How can a small protein hold on to a surface that is both greasy and charged? This site, on an N-acetyltransferase domain-containing protein from Cystobacterineae, mixes nonpolar helix faces with several arginines and an exposed strand. A partner has to cover the nonpolar parts while leaving charges and backbone groups satisfied. The structures and outcomes described here are computed predictions, unverified by measurement.

Target sequence: MRAGLPPMTAAQSLHPPSEPERLGRPGGEPAPWLPMDILCETPDSEVVGQVSVSPSGPGAILIQNLRVQEPHRGQGLGVWLVAEALRLGGRQGRGRAWLEADDNGSGRLLRWYRALGFRDIGQGAHGQPAMETSLARALPAVQRQLRARVTGLPPYTLRAVPAPGFTARSRAASIERAEGRR

Starting sequence of the 93-residue minibinder: MEIILKPEPFGSKEYIIFVLKVFFREQPEVFEELLKVAVKNGELDEEALFKGLEENEKLREYLEEYSEGDEEEKRKFKKALFEYFKEVLEEAQ

The two are predicted to dock like this:
């Protein structure tokens, strides 16, 4: 699984038969979306939240680096970021998602992800709990969570940007930078 | 290349259709079975589509999971399912 980054063609056999883009380019595969960062910004373009989404194996996405700056927490931005990560994965033809939860032993983050449809699958490479879901299960769950919390989202904007080279964001280095900036 | 993410309204027809596409990608045999029973002479039969939904265990269970038993949500799901199959047929022209 750790070397589970072989080049992946799009999961074309899993697409609904009527996708227009597939009909418009016979024999061509959809270009893979690059690893992406989703950034949550204020109207003044200040980044206050983030999540990273990358392909993982033949049919999954890996969700990493979910963070919302403390003054902006409690408004559902974390759920919104996960929801958009799942939607990007679904648009790339992926049907599953997994992550390693940076839980400090309290269980609070695990319960949070479980409410979004994730389930525990053991320990990740860094000893953190690993969790997974199917997109079909998680998409309705994130929708319900957003409706329960907010009638409408504040004037934040989500923007997806290509991640700087997949290898440049090693998990250990990314974790150290995120923790060091709190 | 940067993309502003425009969220689909949660609970909208468009969101449900996206969710259905994800489900059918994972369950293509359900999609094919439903297409066979609901389309006659190139035309979509709404009654046959919903009967096919009720008779397919996987899709019936998914409707219950999505709706959590709420009749209004079931109605929205069924309406979106019908609209999705309409789109499929129109694009197959």
């Amino acid at each position: 699984m750790r070397a589970g980054l072989p080049p992946m063609t799009a999961a074309q056999s899993l697409h609904p038969p009527s996708e227009p883009e597939r009909l418009g380019r016979p024999g061509g595969e959809p270009a893979p979306w690059l690893p992406m960062d989703i950034l949550c910004e204020t109207p003044d373009s200040e980044v206050v939240g983030q999540v990273s989404v990358s392909p993982s194996g033949p049919g999954a996405i890996l969700i990493q680096n979910l963070r919302v700056q403390e003054p902006h927490r409690g408004q559902g931005l974390g759920v919104w970021l996960v929801a958009e990560a799942l939607r990007l994965g679904g648009r790339q033809g992926r049907g599953r998602a997994w992550l390693e939860a940076d839980d400090n032993g309290s269980g609070r983050l695990l319960r949070w992800y479980r409410a979004l449809g994730f389930r525990d699958i053991g320990q990740g490479a860094h000893g953190q709990p690993a969790m997974e879901t199917s997109l079909a299960r998680a998409l309705p769950a994130v929708q319900r969570q957003l409706r329960a919390r907010v009638t409408g989202l504040p004037p934040y904007t989500l923007r997806a940007v290509p991640a700087p080279g997949f290898t440049a964001r090693s998990r250990a280095a990314s974790i150290e930078r995120a923790e060091g900036r709190r | 290349m940067e993309i502003i993410l425009k969220p689909e309204p949660f609970g909208s027809k468009e969101y449900i259709i996206f969710v259905l596409k994800v489900f059918f990608r994972e369950q293509p045999e359900v999609f094919e079975e439903l297409l066979k029973v609901a389309v006659k002479n190139g035309e979509l039969d709404e009654e046959a589509l919903f009967k096919g939904l009720e008779e397919n265990e996987k899709l019936r269970e998914y409707l219950e999971e999505y709706s959590e038993g709420d009749e209004e949500e079931k109605r929205k799901f069924k309406k979106a399912l019908f609209e999705y199959f309409k789109e499929v047929l129109e694009e197959a022209q």

Every mutation is in the binder. Each mutant is compared with the parent, meaning the best design so far, which at first is the starting sequence.

Problem. Phe31, in the binder's third helix, packs against target Pro17. Is the F31A mutant predicted to bind more weakly than the parent, or more strongly?

Solution. Probably neither: the predictions are roughly equal, and the parent stays. The binder shifts and Ala31 makes no lasting contact, suggesting that the ring's contact with the proline contributes little.

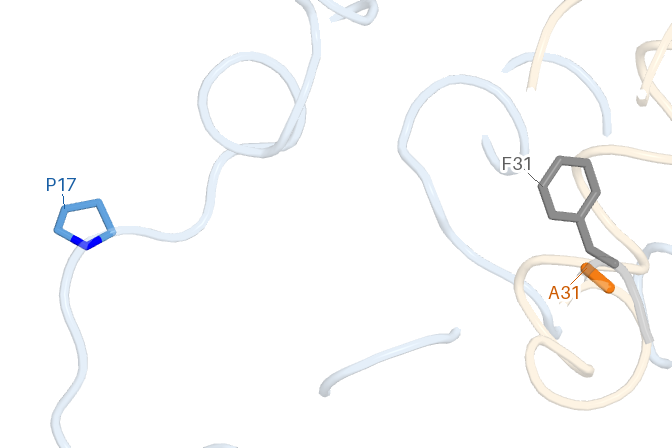
F31A beside target Pro17, with the old side chain gray, the new one orange and target residues blue, as in all close-ups. Here and below, any dashes link polar atoms that lie close in one sampled model; some don't hold up in repeat predictions, and the text doesn't count them.

Problem. Gly11, in the binder's first helix, only grazes target Gln143. How would G11K change predicted engagement with the target?

Solution. It strengthens predicted engagement, and the mutant becomes the parent. Lys11 has no steady target contact, so the benefit is probably indirect. In the shifted pose, binder Phe10 gains packing on target Trp80 and trades packing on target Gln143 for a backbone hydrogen bond. Binder Glu26 gains a hydrogen bond to target Ser134, while binder Leu5 and Glu8 each lose a contact.

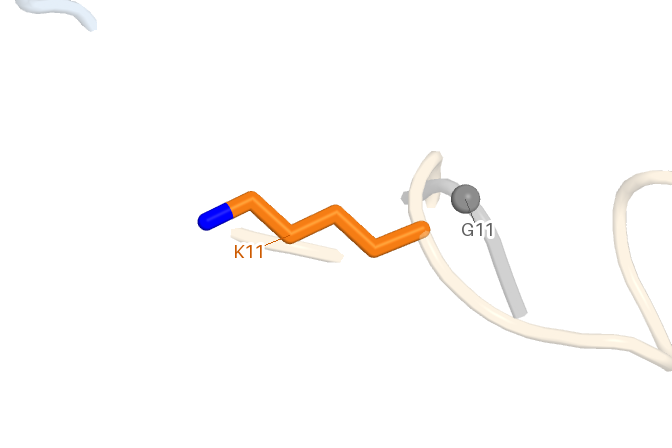
G11K, with the old binder overlaid on the new pose and no target residue near enough to draw.

Problem. Ile3, in the binder's strand, forms a backbone hydrogen bond with target Ala160, while Leu63, in the fifth helix, has no steady target contact. True or false: I3E+L63A is predicted to outperform the parent.

Solution. False: it is predicted to bind far worse and is dropped. The pose moves, but Glu3 keeps the backbone bond and Ala63 stays off the target. Shortening the leucine may loosen the binder's own packing, though this pair cannot separate the two effects.

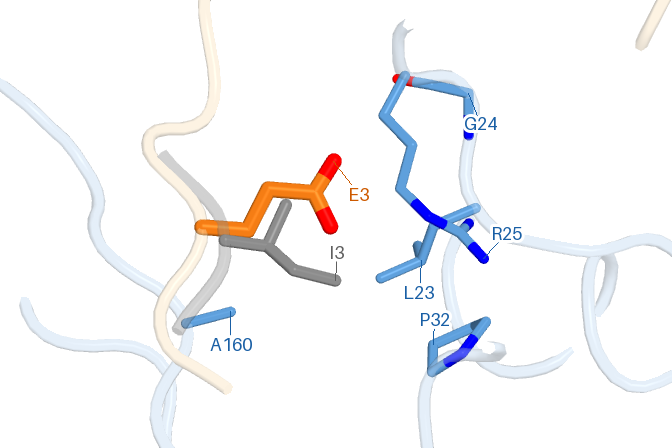
I3E from the I3E+L63A mutant, with target Ala160, Leu23 and Arg25.

Problem. In the current parent, binder Phe31 just brushes target Leu14. For F31I, indicate the direction of any change in predicted binding.

Solution. Sharply downward in the prediction, so the parent stays. The mutant has no reliable bound pose. So faint a contact does not explain the loss, especially as alanine was tolerated here in the earlier parent.

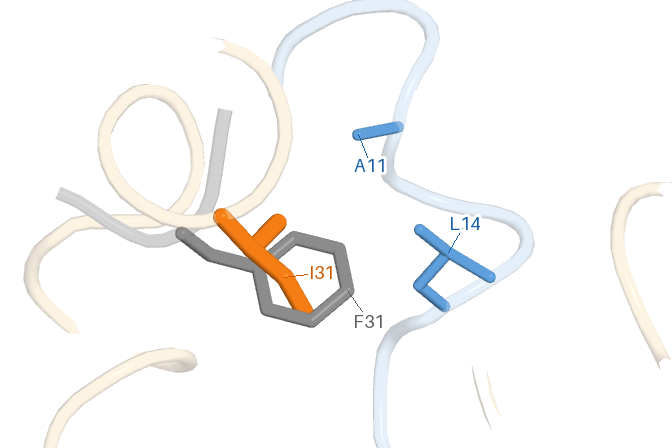
F31I overlaid on the parent's pose, near target Ala11 and Leu14.

Problem. Glu14, in the binder's second helix, makes no lasting target contact. What would you expect from E14L?

Solution. Expect much weaker binding; the mutant cannot be placed with confidence and is discarded. Contacts offer no explanation, although replacing a negative charge with a greasy group may be unhelpful near an arginine-rich site.

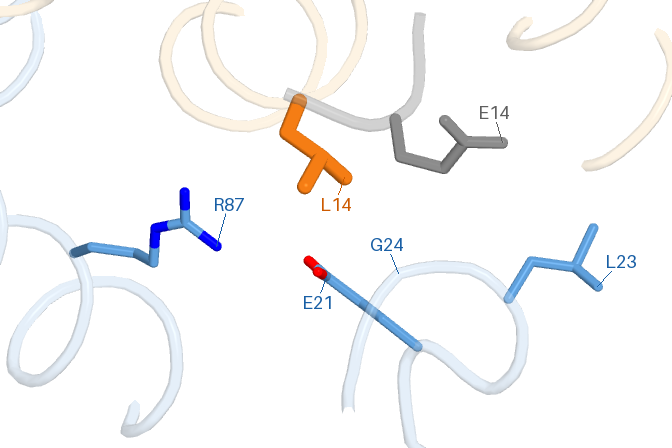
E14L overlaid on the parent's pose, with target Glu21, Leu23 and Arg87.

Problem. Binder Phe31 still lies at the fringe of target Leu14. Is F31D expected to enhance affinity or reduce it?

Solution. It is expected to reduce it greatly and is not kept. Again no dependable pose emerges. Since both a nonpolar and a charged replacement fare badly, this parent may rely on the ring to support its own shape.

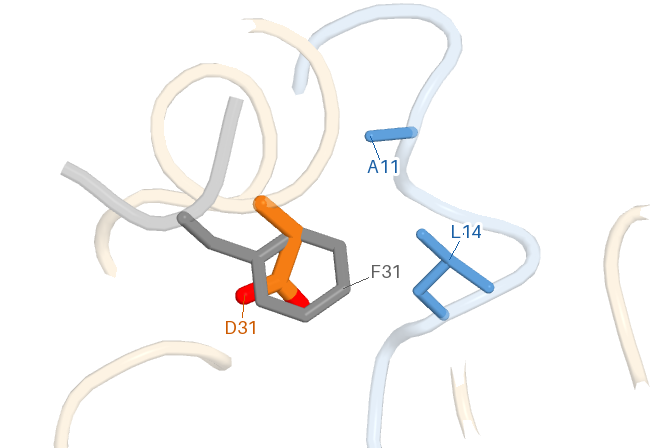
F31D overlaid on the parent's pose, near target Ala11 and Leu14.

Problem. Binder Ile3 pairs with the backbone of target Ala160, and Ser67, in the fifth helix, lightly touches target Arg147. Is I3E+S67T predicted to bind more weakly than the parent, or more strongly?

Solution. More strongly, the model predicts, and both mutations are carried forward. Glu3 keeps the backbone bond and adds a salt bridge to target Arg91, while Thr67 only skims target Arg147. As the pose shifts, binder Tyr66 gains a hydrogen bond to target Gln143, and binder Phe10 leaves target Trp80 and Ala83. The charge pairing is a plausible cause, but this mutant does not isolate it. It does cast suspicion on L63A in the earlier pair.

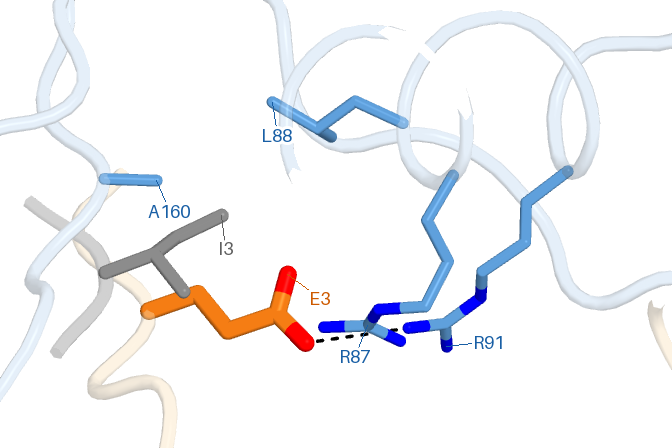
I3E from I3E+S67T, with the old binder overlaid on the new pose, near target Arg87, Arg91 and Ala160.

Problem. Glu68, in a binder loop, packs on target Arg144 and forms a salt bridge with target Arg147. How would E68D change modelled engagement?

Solution. Predicted engagement is about unchanged, so the parent stays. The shorter Asp68 hardly reaches either arginine, and binder Glu26 loses its bond to target Ser134. A nearby negative charge may be enough without a direct bridge.

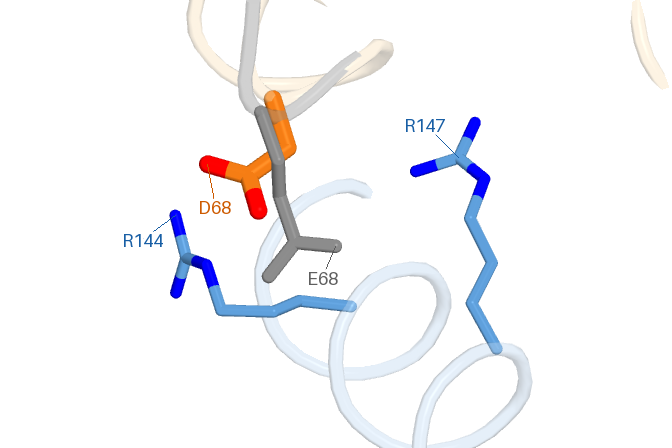
E68D with target Arg144 and Arg147.

Problem. Ile4, in the binder's strand, rests against target Arg159. True or false: I4T is expected to outperform the parent.

Solution. False: the two are predicted to tie, and Ile4 remains. In an adjusted pose, Thr4 only grazes target Leu158 and Arg159. Threonine is β-branched like isoleucine and suits a strand, which may matter more than the lost packing.

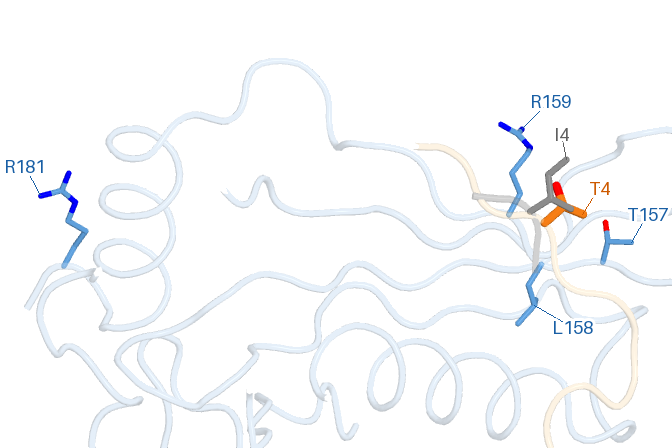
I4T beside target Thr157, Leu158 and Arg159.

Problem. Tyr15, in the binder's second helix, lies against target Arg87. For Y15F, which way does computed binding move?

Solution. Steeply downward in the model, and the mutation is rejected. Phe15 touches more of the target, adding Leu139 and Gln143 to Arg87. However, the binder shifts, its Tyr66 loses the hydrogen bond to target Gln143, and its Glu73 stops packing on target Arg147. The hydroxyl may help set a pose that suits those other contacts.

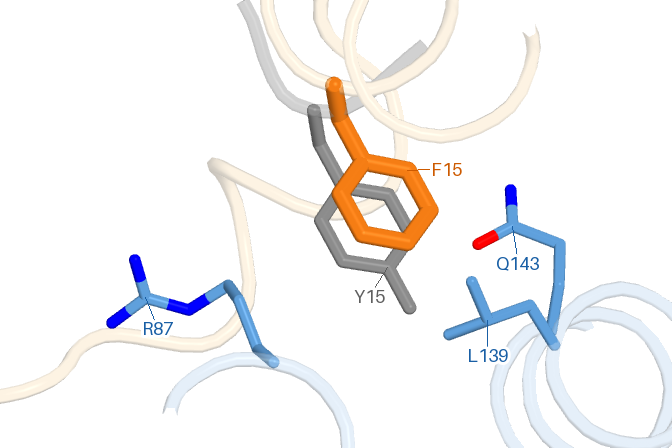
Y15F with target Arg87, Leu139 and Gln143.

Problem. Glu32, in the binder's third helix, has no steady hold on the target. What would you expect from E32K?

Solution. Expect roughly unchanged binding, with the parent retained. Lys32 packs on target Pro16, while the bond from binder Glu26 to target Ser134 disappears. This peripheral position seems indifferent to the sign of its charge.

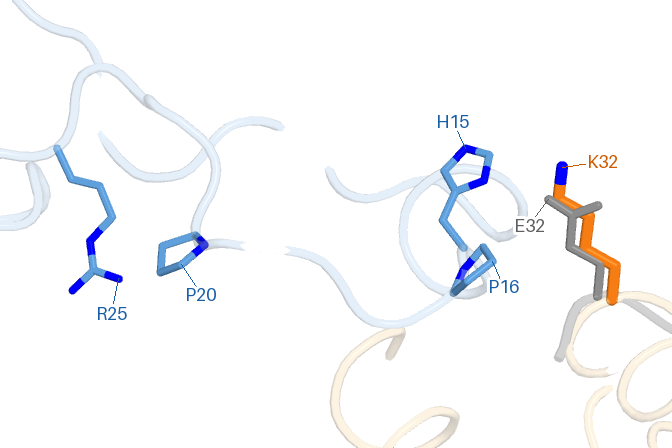
E32K with target His15, Pro16 and Pro20.

Problem. Val19, in the binder's second helix, packs against target Leu139. Is V19G expected to enhance affinity or reduce it?

Solution. It is expected to reduce it severely, so Val19 stays. No convincing pose is found. Glycine removes the nonpolar side chain that covers the leucine and also favors helices poorly; either could account for the loss.

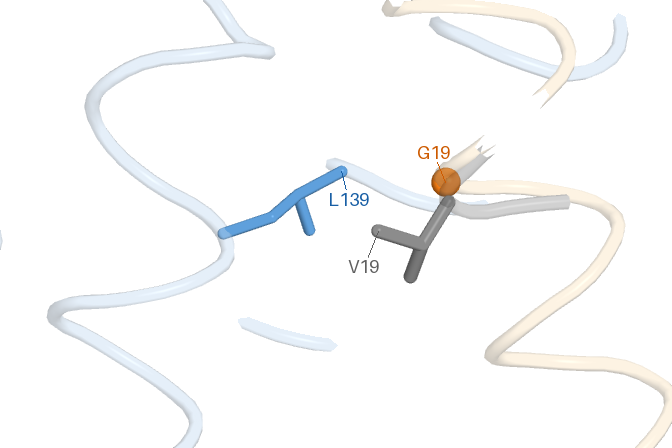
V19G overlaid on the parent's pose, beside target Leu139.

Problem. In the same helix, Phe18 packs on target Arg87, Gly90, Arg91 and Leu139, whereas Lys21 makes no steady contact. Is F18E+K21A predicted to bind more weakly or more strongly?

Solution. Far more weakly, according to the prediction, and the pair is set aside. The model finds no trustworthy pose. Despite the neighboring arginines, glutamate is probably a poor substitute for a ring covering nonpolar surface, though K21A may share the blame.

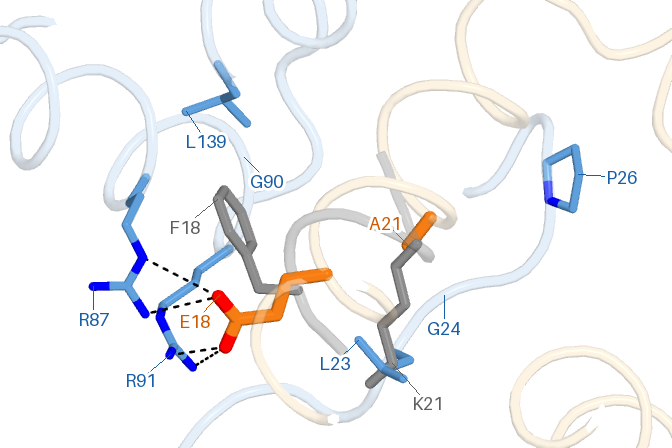
F18E+K21A, with target Arg87, Gly90, Arg91 and Leu139.

Problem. Pro9, in the binder's first helix, makes glancing contact with target Trp80 and Glu84. How would P9Y change predicted engagement?

Solution. It strengthens modelled engagement, making this the new parent. Tyr9 packs on target Arg87, and the shifted pose brings binder Phe10 onto target Ala83 and Glu84, though a few contacts elsewhere lapse. An aromatic ring suits arginine's flat, charged end, and removing proline may also let the helix settle differently.

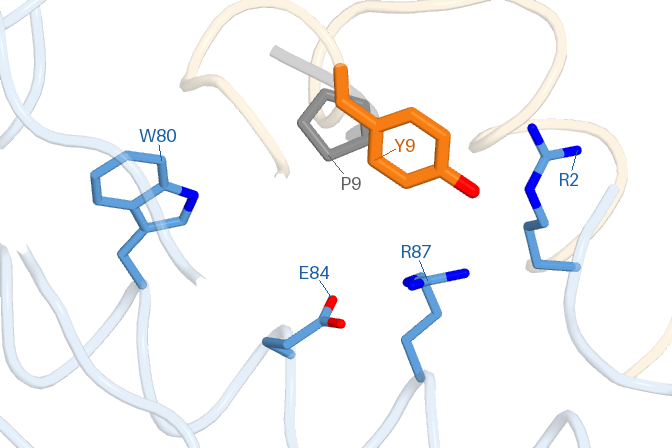
P9Y with target Trp80, Glu84 and Arg87.

Problem. Binder Phe18 now covers target Arg87, Gly90 and Leu139. True or false: F18L is expected to outperform the parent.

Solution. False: it is predicted to underperform, and Phe18 stays. Leu18 reaches the same residues plus target Arg91, but the binder moves. Its Tyr15 gains contacts, while its Glu65, Tyr66 and Glu73 lose interactions with target Pro140, Gln143 and Arg147, respectively. The broad ring apparently seats the binder better than a smaller aliphatic group.

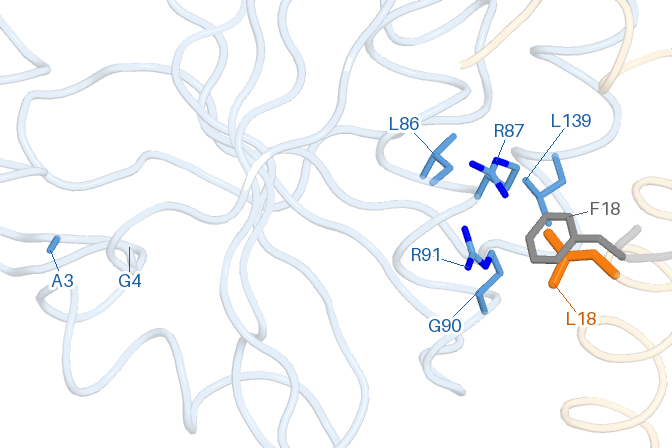
F18L with target Arg87, Gly90, Arg91 and Leu139.

Problem. Binder Glu3 now forms salt bridges with target Arg87 and Arg91. For E3I, indicate the direction of any predicted change.

Solution. Downward: predicted binding deteriorates, so Glu3 is kept. Ile3 makes a backbone bond to target Ala160 but cannot pair with the arginines, and binder Tyr66 loses its bond to target Gln143. Because Thr67 is still present, this reversal isolates a benefit from the glutamate, probably through its charge.

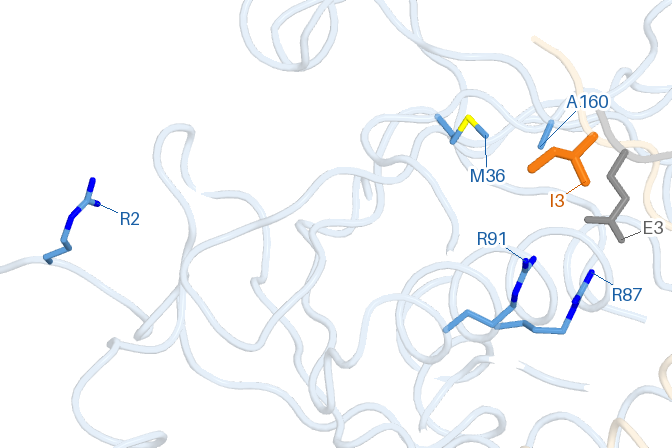
E3I with target Arg87, Arg91 and Ala160.

Problem. Glu65, in the binder's fifth helix, packs on target Pro140. What would you expect from E65D?

Solution. Expect about the same binding; the parent stands. In a shifted pose, Asp65 keeps the proline contact and adds a backbone hydrogen bond to target Arg144. Either acid seems to fit this spot.

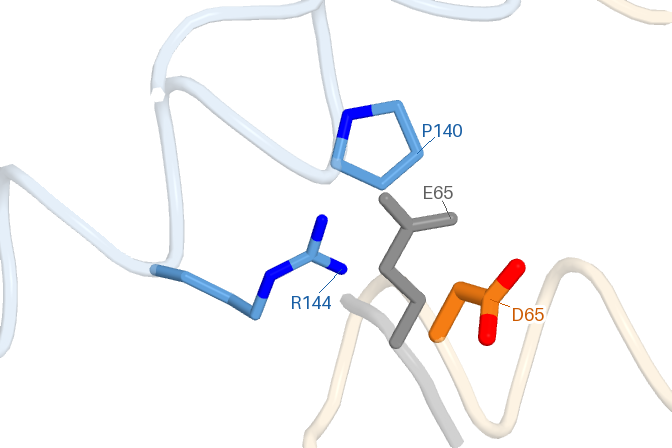
E65D with target Pro140 and Arg144.

Problem. Binder Glu68 still packs on target Arg144 and pairs with target Arg147. Is E68R expected to enhance affinity or reduce it?

Solution. It is expected to reduce it and is not adopted. Arg68 packs on target Arg144, putting like charges together, and the salt bridge is gone. The binder shifts, and its Tyr66 again loses the bond to target Gln143. Since aspartate was tolerated, repulsion is a likelier cause than the missing bridge alone.

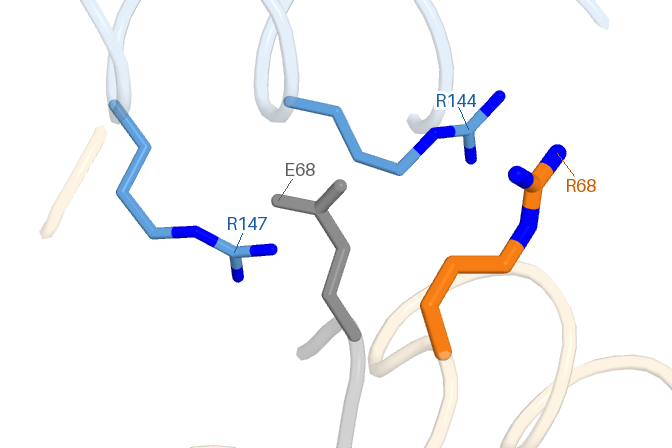
E68R with target Arg144 and Arg147.

The best design overall carries I3E+P9Y+G11K+S67T. It has a confidently modelled interface and is predicted to bind far better than the starting design.

Final sequence: MEEILKPEYFKSKEYIIFVLKVFFREQPEVFEELLKVAVKNGELDEEALFKGLEENEKLREYLEEYTEGDEEEKRKFKKALFEYFKEVLEEAQ

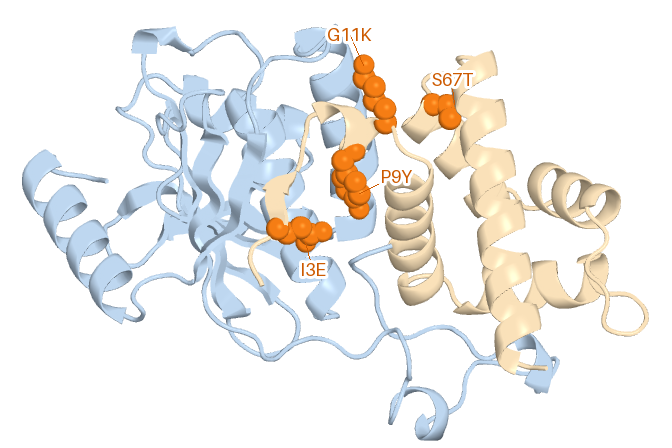
The final complex, with the target pale blue, the binder pale orange and the side chains that differ from the start as orange spheres.

The predictions favor a nonpolar center flanked by acids. Binder Phe18, Val19 and Val22 cover target Leu139, with a ring preferred at 18 and valine over glycine at 19. Binder Tyr9 and Tyr15 pack on target Arg87, and Phe10 reaches target Trp80 and Leu146. Along the binder's strand, Leu5 pairs with the backbone of target Leu158, and position 3 favors glutamate facing target Arg87 and Arg91. On the other flank, binder Tyr62 and Tyr66 cover target Pro140, while Glu68 and Glu73 meet target Arg147. The hydrogen bond from binder Tyr66 to target Gln143 looks worth preserving, since several mutants predicted to be weaker lose it.

The predictions argue against a positive charge at binder position 68, removing the hydroxyl of Tyr15, or shrinking the central nonpolar residues. Binder positions 4, 32 and 65 tolerate the changes tried, but little target contact is no guarantee of freedom: lysine is favored over glycine at 11, and Glu14, Phe31 and possibly Leu63 are best left alone.